# Mutations in a nanobody directed at an acyl carrier protein

The starting design is a 115-residue nanobody that rests all three CDR loops against an acyl carrier protein from Comamonadaceae. Every structure and binding change described here is computed, not measured.

Target sequence: MPAFVRAFTDLLAAGALWISRPGIRAPGPFRGRPCQGRAWRRAFPHAGKEEIRDFLDMFAGSFLLHAGERLRFAPEDRILDVYAARYPRKGGLGVDAMELEVLALETRGRYGVDLEAIWSEHLTLGELFAACRSGERLPPR

Starting nanobody: QLQLVESGGGLVQAGGSMRLSCAASRNLSIYEIGWHRQAPGKQRELVAKILSTIIDYADSVKGRFTISRDNTKNTVYLQMNSLKVEDTAVYYCAARSIFSSTDYWGQGTQVTVSS

Predicted complex (target, then binder):
């Protein structure tokens, strides 16, 4: 594991740097969108508001976004599109783009879901939320 | 373990073209794949990388090199056009999972551009 990834995860574990900094706004085409809460309730009519909120807080936190941005995202949004919007083509992948690694760690830790095992380039937030709601656990080792 | 097997290197005249291939042993959807090169006496440098539709190039190769991917063959290509003598190097295919920090490297293939 490269030292910079370990250092980043250590800072997350310490909590102090994260809590003391304001998050950033949603990137590009997601910034300034109307609240997407209706889209979430329509897609998951039997999910509690707290379930949806907790999931979106995890997603927004993994992308270092301000908590108020969680409802800029709809169930149909592709995770890679959000990632790509954070890092425009000008050398974006040459930097420490750890958001997907953090998302994978948080998804496993909070919901027991292996993001890598269900991953596709087209995976949407709604599909990930559905996997998290099913409570699917990884097989015992 | 992800295994990477490079092919396509060799000798080419300046101004010519060459295509490198990197065959992967697993599906590429979770990997950022890149080509690096190391010329004699120089540090290894990134040439091009691809993750899904997200592509980046070193300034020295923009407009001349094209990276592409065929997910049905688990293969990444580097098309090199308008080759120059300074493109002479060992070219390495490398992959990194988007969910971890583990890097995987091919053994490299020599590209030699003669004047």
């Amino acid at each position: 594991m490269p030292a910079f990834v370990r250092a980043f995860t250590d800072l997350l574990a310490a909590g102090a740097l994260w809590i003391s900094r304001p998050g950033i706004r949603a990137p590009g085409p997601f910034r300034g969108r109307p609240c997407q809460g209706r889209a979430w309730r329509r897609a998951f009519p039997h999910a509690g508001k707290e379930e949806i909120r907790d999931f979106l807080d995890m997603f927004a936190g993994s992308f270092l976004l301000h908590a108020g941005e969680r409802l800029r995202f709809a169930p149909e949004d592709r995770i890679l599109d959000v990632y790509a919007a954070r890092y425009p083509r000008k050398g974006g992948l040459g930097v420490d783009a750890m958001e997907l690694e953090v998302l994978a760690l948080e998804t496993r830790g909070r919901y027991g879901v292996d993001l890598e095992a269900i991953w596709s380039e087209h995976l949407t937030l709604g599909e990930l939320f559905a996997a998290c709601r099913s409570g699917e656990r990884l097989p015992p080792r | 373990q992800l295994q990477l097997v490079e092919s396509g290197g060799g000798l080419v005249q300046a101004g010519g073209s060459m295509r490198l291939s990197c065959a992967a042993s697993r599906n590429l959807s979770i990997y950022e794949i890149g080509w690096h090169r190391q010329a004699p006496g120089k540090q290894r440098e990134l040439v091009a990388k691809i993750l899904s539709t997200i592509i980046d190039y070193a300034d020295s190769v923009k407009g001349r090199f094209t990276i592409s991917r065929d997910n049905t063959k688990n293969t990444v290509y580097l098309q090199m056009n308008s080759l120059k003598v300074e493109d002479t190097a060992v070219y390495y295919c490398a992959a990194r999972s988007i969910f971890s920090s583990t890097d995987y490297w091919g053994q490299g293939t020599q590209v030699t551009v003669s004047s």

Numbering is sequential along each chain and follows no antibody scheme. In CDR3, I98 and F99 lie against target L100 and W119, with F99 also reaching target A104, L115 and E116. In CDR1, the S29 backbone hydrogen-bonds to target W119, and I30 touches target E116 and W119.

Binder E32, K49 and L51 gather around L93 in a target loop, while binder I54 meets target A84. Target E121 forms a hydrogen bond with binder S52 and a salt bridge with framework R69. Each variant is made from, and compared with, the best design so far, called the incumbent.

## S29N/T53D/S100T

Once S29N/T53D/S100T is adopted, the nanobody is predicted to bind more tightly. In CDR2, T53 has no stable partner, whereas D53 forms a salt bridge with target R78. N29 keeps the backbone hydrogen bond to target W119 and adds contact with target E121, while T100 in CDR3 remains peripheral. The charge pair is a plausible source of the gain, although it is not tested alone. This variant becomes the incumbent.

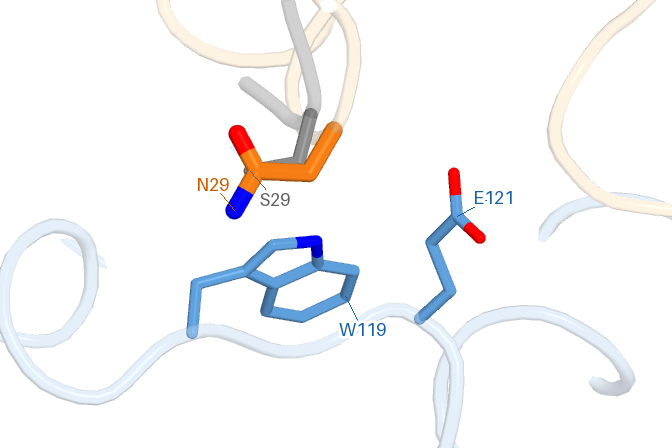
S29N beside target W119 and E121, with the old side chain gray, the new one orange and target residues blue. Each close-up shows one of several predicted models, with close polar atoms joined by dashes; the text counts only contacts that most of the models share.

## N29Y/E32Y

When N29Y/E32Y is introduced, predicted affinity falls. Y29 still touches target E121 but loses the hydrogen bond to W119. Binder position 32 trades target L93 and V95 for Y83 and A97, hydrogen-bonding to Y83, and binder F99 loses target L100. Two bulky rings in CDR1 may disturb more than the new bond repays. The incumbent stays.

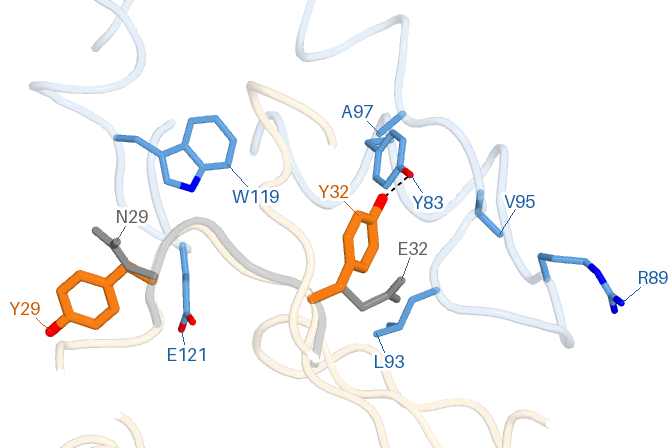
E32Y and N29Y with target Y83, L93, V95, A97, W119 and E121.

## N29V/K49Q/S52R

N29V/K49Q/S52R seems to hurt predicted binding severely and is discarded. The variant cannot be placed reliably, so only the old contacts offer clues. In the incumbent, K49 hydrogen-bonds to the backbone of target G92, and S52 to target E121. Glutamine removes a positive charge, and arginine may crowd the serine's site near target R78, but neither effect can be separated from that of N29V.

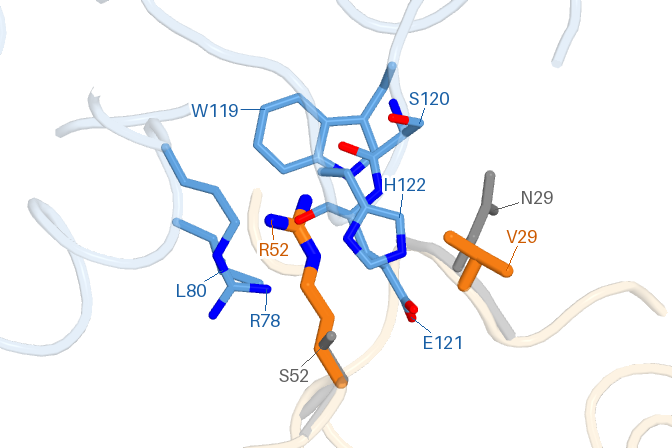
S52R and N29V laid onto the incumbent's pose, near target R78, L80, W119 and E121.

## N29S/L51H/I98L

With N29S/L51H/I98L in place, the nanobody is expected to bind far more loosely. No dependable binding geometry emerges. S29 merely restores the starting residue, which directs suspicion toward the other mutations. Histidine puts a polar ring where L51 meets target L80, and leucine changes the branching where I98 fits against target L100 and W119. None is retained.

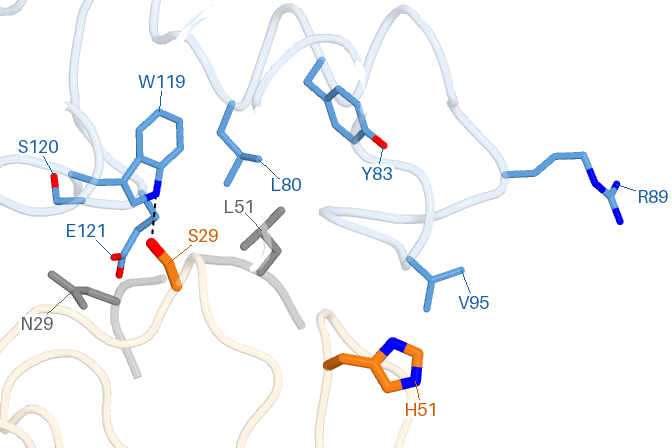
N29S and L51H with target L80, Y83, W119 and E121.

## I30M/L51V/I54F

Putting I30M/L51V/I54F into the binder lowers its computed affinity. The mutated positions keep their partners: M30 touches target W119, F54 touches target A84, and V51 touches target L80 while adding L93. However, binder S52 loses its hydrogen bond to target E121, suggesting that resizing hydrophobic side chains can unsettle a polar neighbor. The incumbent is unchanged.

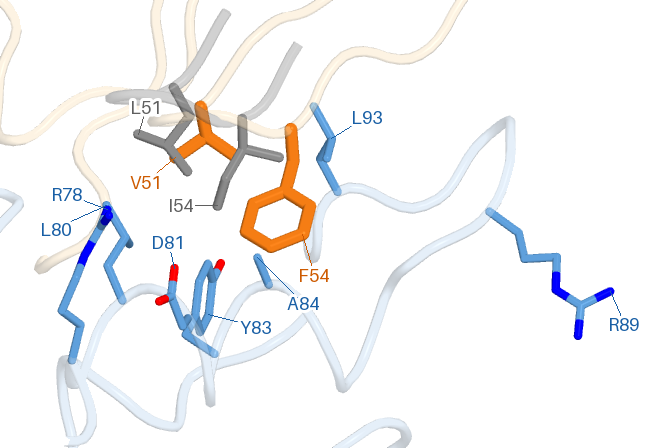
I54F and L51V with target L80, Y83, A84 and L93.

## N29L/F99G

N29L/F99G appears very damaging to modelled binding and is rejected. Its position on the target is uncertain. Glycine removes the ring that spans target L100, A104, L115, E116 and W119, and makes CDR3 more flexible. Uncovering this largely hydrophobic patch is the likeliest explanation, although N29L may contribute.

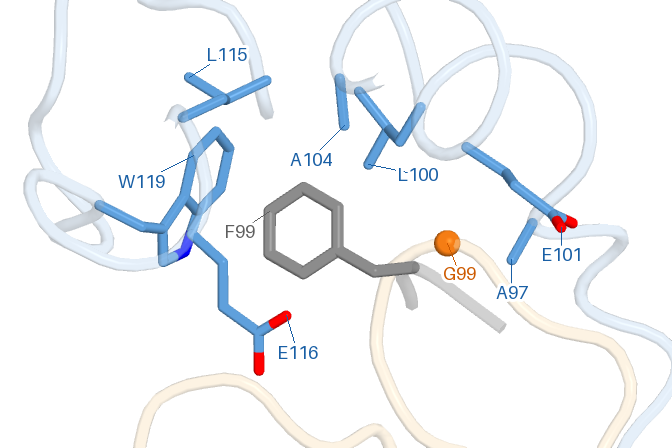
F99G laid onto the incumbent's pose, facing target L100, A104, L115, E116 and W119.

## N29G/E32D/S101N

Once it carries N29G/E32D/S101N, the nanobody is predicted to bind about as before. G29 preserves the backbone hydrogen bond to target W119 but loses contact with E121. D32 exchanges packing on target L93 and V95 for a salt bridge with target R89. N101 touches target D96 and hydrogen-bonds to the backbone of target A97. Further contacts form elsewhere, yet the additions bring no clear advantage, and the incumbent stays.

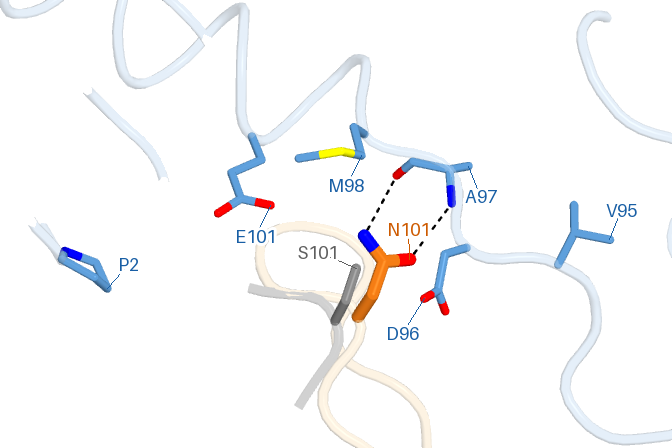
S101N beside target D96, A97, M98 and E101.

## A94F/A95W

When A94F/A95W enters the binder, expected affinity drops sharply. Both alanines sit at the base of CDR3 and only graze target L93. The variant has no trustworthy pose; large aromatic groups here may disrupt the nanobody's own packing or the path of the loop. The alanines are kept.

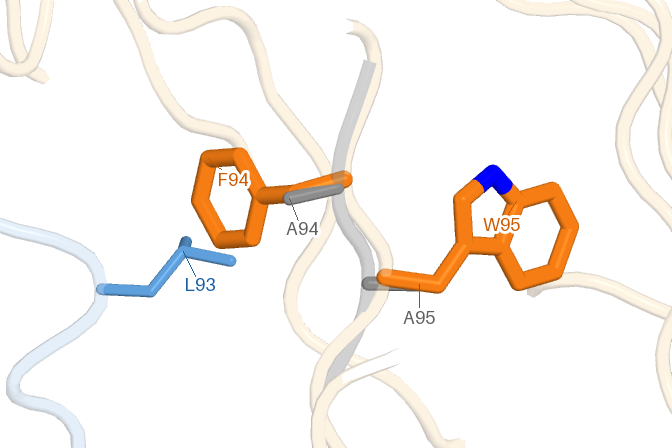
A94F and A95W laid onto the incumbent's pose, beside target L93.

## D56Y/D103T

D56Y/D103T seems to help predicted binding. In CDR2, D56 lies against target R89, whereas Y56 lies against target K90. Binder L51 gains contact with target L93, and binder I54 with target G92 and L93. Tyrosine can pack along a lysine's hydrocarbon chain and may help CDR2 settle against this loop. Binder position 103 has no steady partner before or after, though removing its charge could matter indirectly. Both mutations pass into the incumbent.

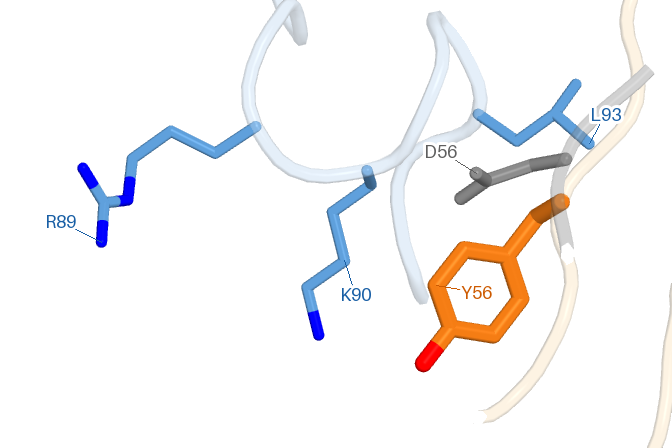
D56Y with target R89, K90 and L93.

## N29S/S52G/Y56D

With N29S/S52G/Y56D, the modelled nanobody binds more loosely. G52 lacks the hydroxyl that, in the current incumbent, hydrogen-bonds to target R78, and D56 only brushes target K90. S29 keeps a backbone hydrogen bond to target W119, so the CDR2 losses are the more likely cause. The variant is set aside.

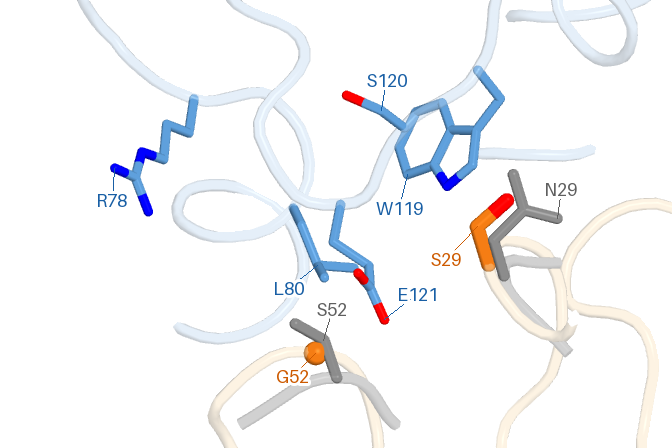
N29S and S52G with target R78, L80, W119 and E121.

## E32D/Y56D/S101G

Introducing E32D/Y56D/S101G reduces predicted affinity. The pose shifts, D56 meets target R89 in place of K90, and neither D32 nor G101 holds a stable contact. Binder L51 and I54 also lose the loop contacts that arrived with D56Y/D103T. This fits a role for tyrosine in seating CDR2, without isolating it. The incumbent stands.

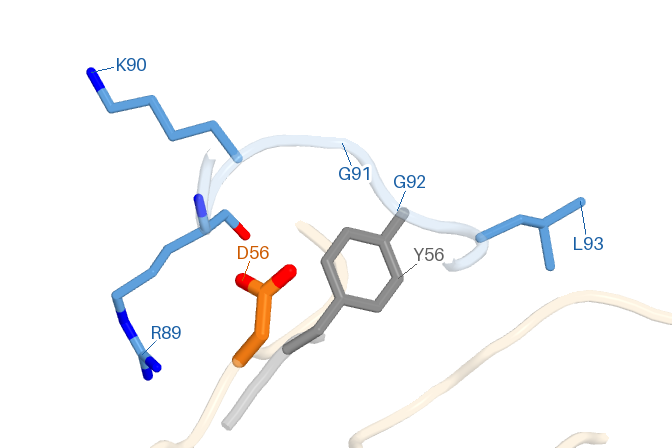
Y56D beside the target loop from R89 to L93.

## I30P/Y56D

I30P/Y56D appears to weaken computed binding greatly. P30 loses the isoleucine's contacts with target E116 and W119. The N29 backbone hydrogen bond to target W119 disappears, as do the S52 bond to target R78 and L51 packing on target L93. D56 gains a salt bridge with target R89 and touches L93, apparently too little compensation. The pair does not reveal either mutation's share of the loss, and it is dropped.

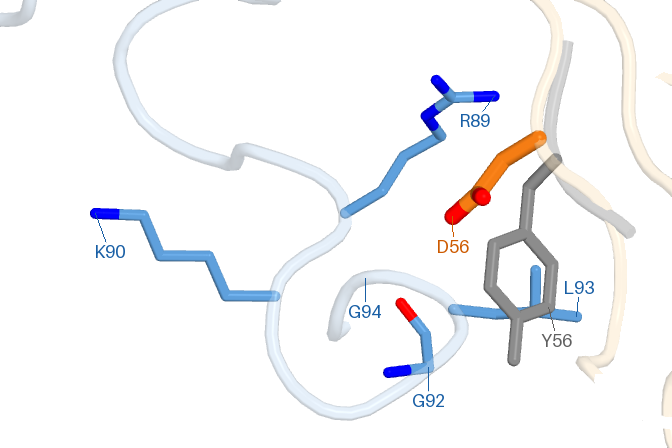
Y56D with target R89, K90, G92, L93 and G94.

## S52G/Y56V/S101Y

Once S52G/Y56V/S101Y is installed, the nanobody is expected to bind much more loosely. G52 again gives up the hydrogen bond to target R78. V56 touches target K90 and L93, but binder I54 loses target G92. Y101 finds target M98. The new hydrophobic contacts seem not to replace what is lost, although the contacts do not fully explain so large a decline. The incumbent remains.

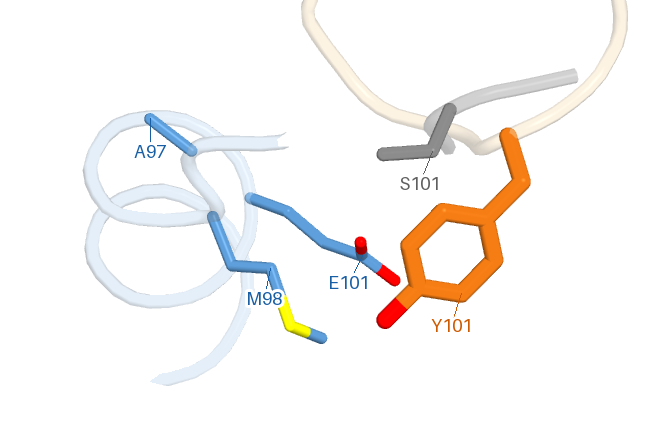
S101Y with target A97, M98 and E101.

## R96V/I98T

When R96V/I98T is put into the binder, predicted affinity falls steeply. No reliable complex is obtained. In the incumbent's CDR3, R96 hydrogen-bonds to target Y83, and I98 rests on target L100 and W119. A valine side chain cannot donate a hydrogen bond, and threonine is smaller and more polar than isoleucine, so either change could be costly. Neither is kept.

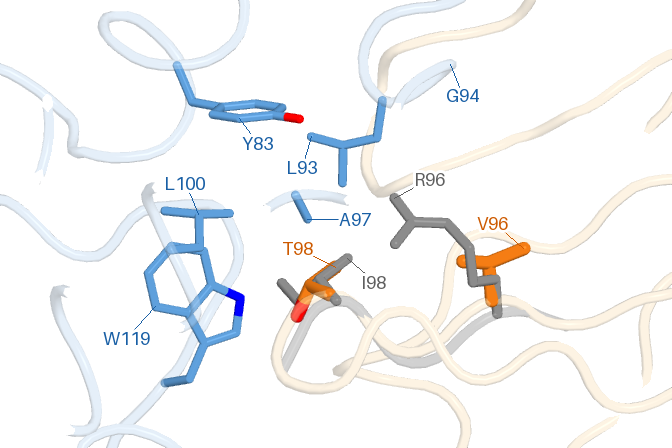
I98T and R96V with target Y83, L93, L100 and W119.

## I30P/S97N/S101G

I30P/S97N/S101G seems to improve predicted binding, and the variant becomes the incumbent. Whereas S97 in CDR3 has no steady partner, the longer N97 hydrogen-bonds to target E116. P30 keeps contact with target E116 but not W119, and the N29 backbone bond to target W119 is again lost. G101 remains marginal, while binder R96 gains a salt bridge with target E101 and binder Y56 reaches target L93.

The new polar contacts plausibly outweigh the CDR1 losses. The contrast with I30P/Y56D suggests that the result with proline depends on its accompanying mutations.

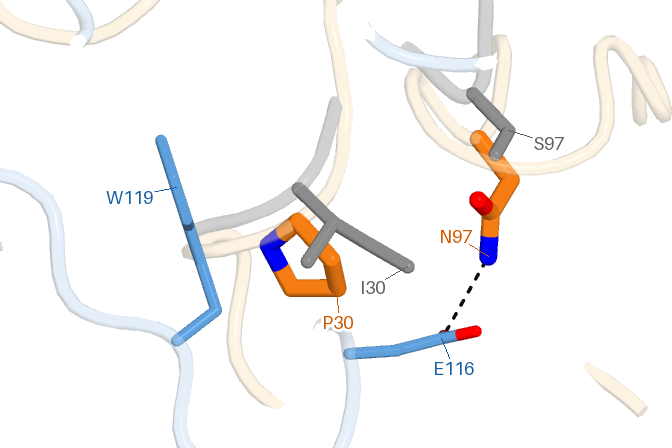
I30P and S97N with target E116 and W119.

## S29N/I30P/T53D/D56Y/S97N/S100T/S101G/D103T

The best design overall combines these eight mutations. It has a confidently modelled interface and is predicted to bind far better than the starting nanobody.

Final sequence: QLQLVESGGGLVQAGGSMRLSCAASRNLNPYEIGWHRQAPGKQRELVAKILSDIIYYADSVKGRFTISRDNTKNTVYLQMNSLKVEDTAVYYCAARNIFTGTTYWGQGTQVTVSS

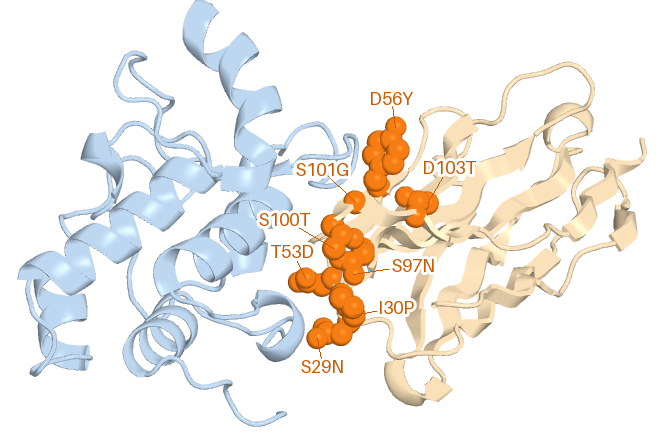
The whole final complex, with the target pale blue, the binder pale orange and side chains that differ from the start as orange spheres.

The predictions favor a hydrophobic CDR3 tip, with I98 and aromatic F99 covering the patch around target L100 and W119. In CDR2, they favor L51 against target Y83, I54 against target A84 and L93, and Y56 along target K90, L93 and G94.

Around these contacts, the favored side chains complement the target's charges. Binder S52 and D53 engage target R78, binder S52 and R69 engage target E121, and binder N97 bonds to target E116. Binder K49 and R96 pair with target D96, with R96 also reaching target E101. Binder E32 sits near the like-charged target D96, a possible remaining liability.

The predictions disfavor variants that strip or reshape the CDR3 tip, replace S52 or Y56, or put large aromatics at binder positions 29 and 32 or 94 and 95. Because the mutations come in groups, these preferences are inferences. New contacts alone do not ensure better predicted binding; the favored variants add them while keeping the CDR2 and CDR3 packing in place.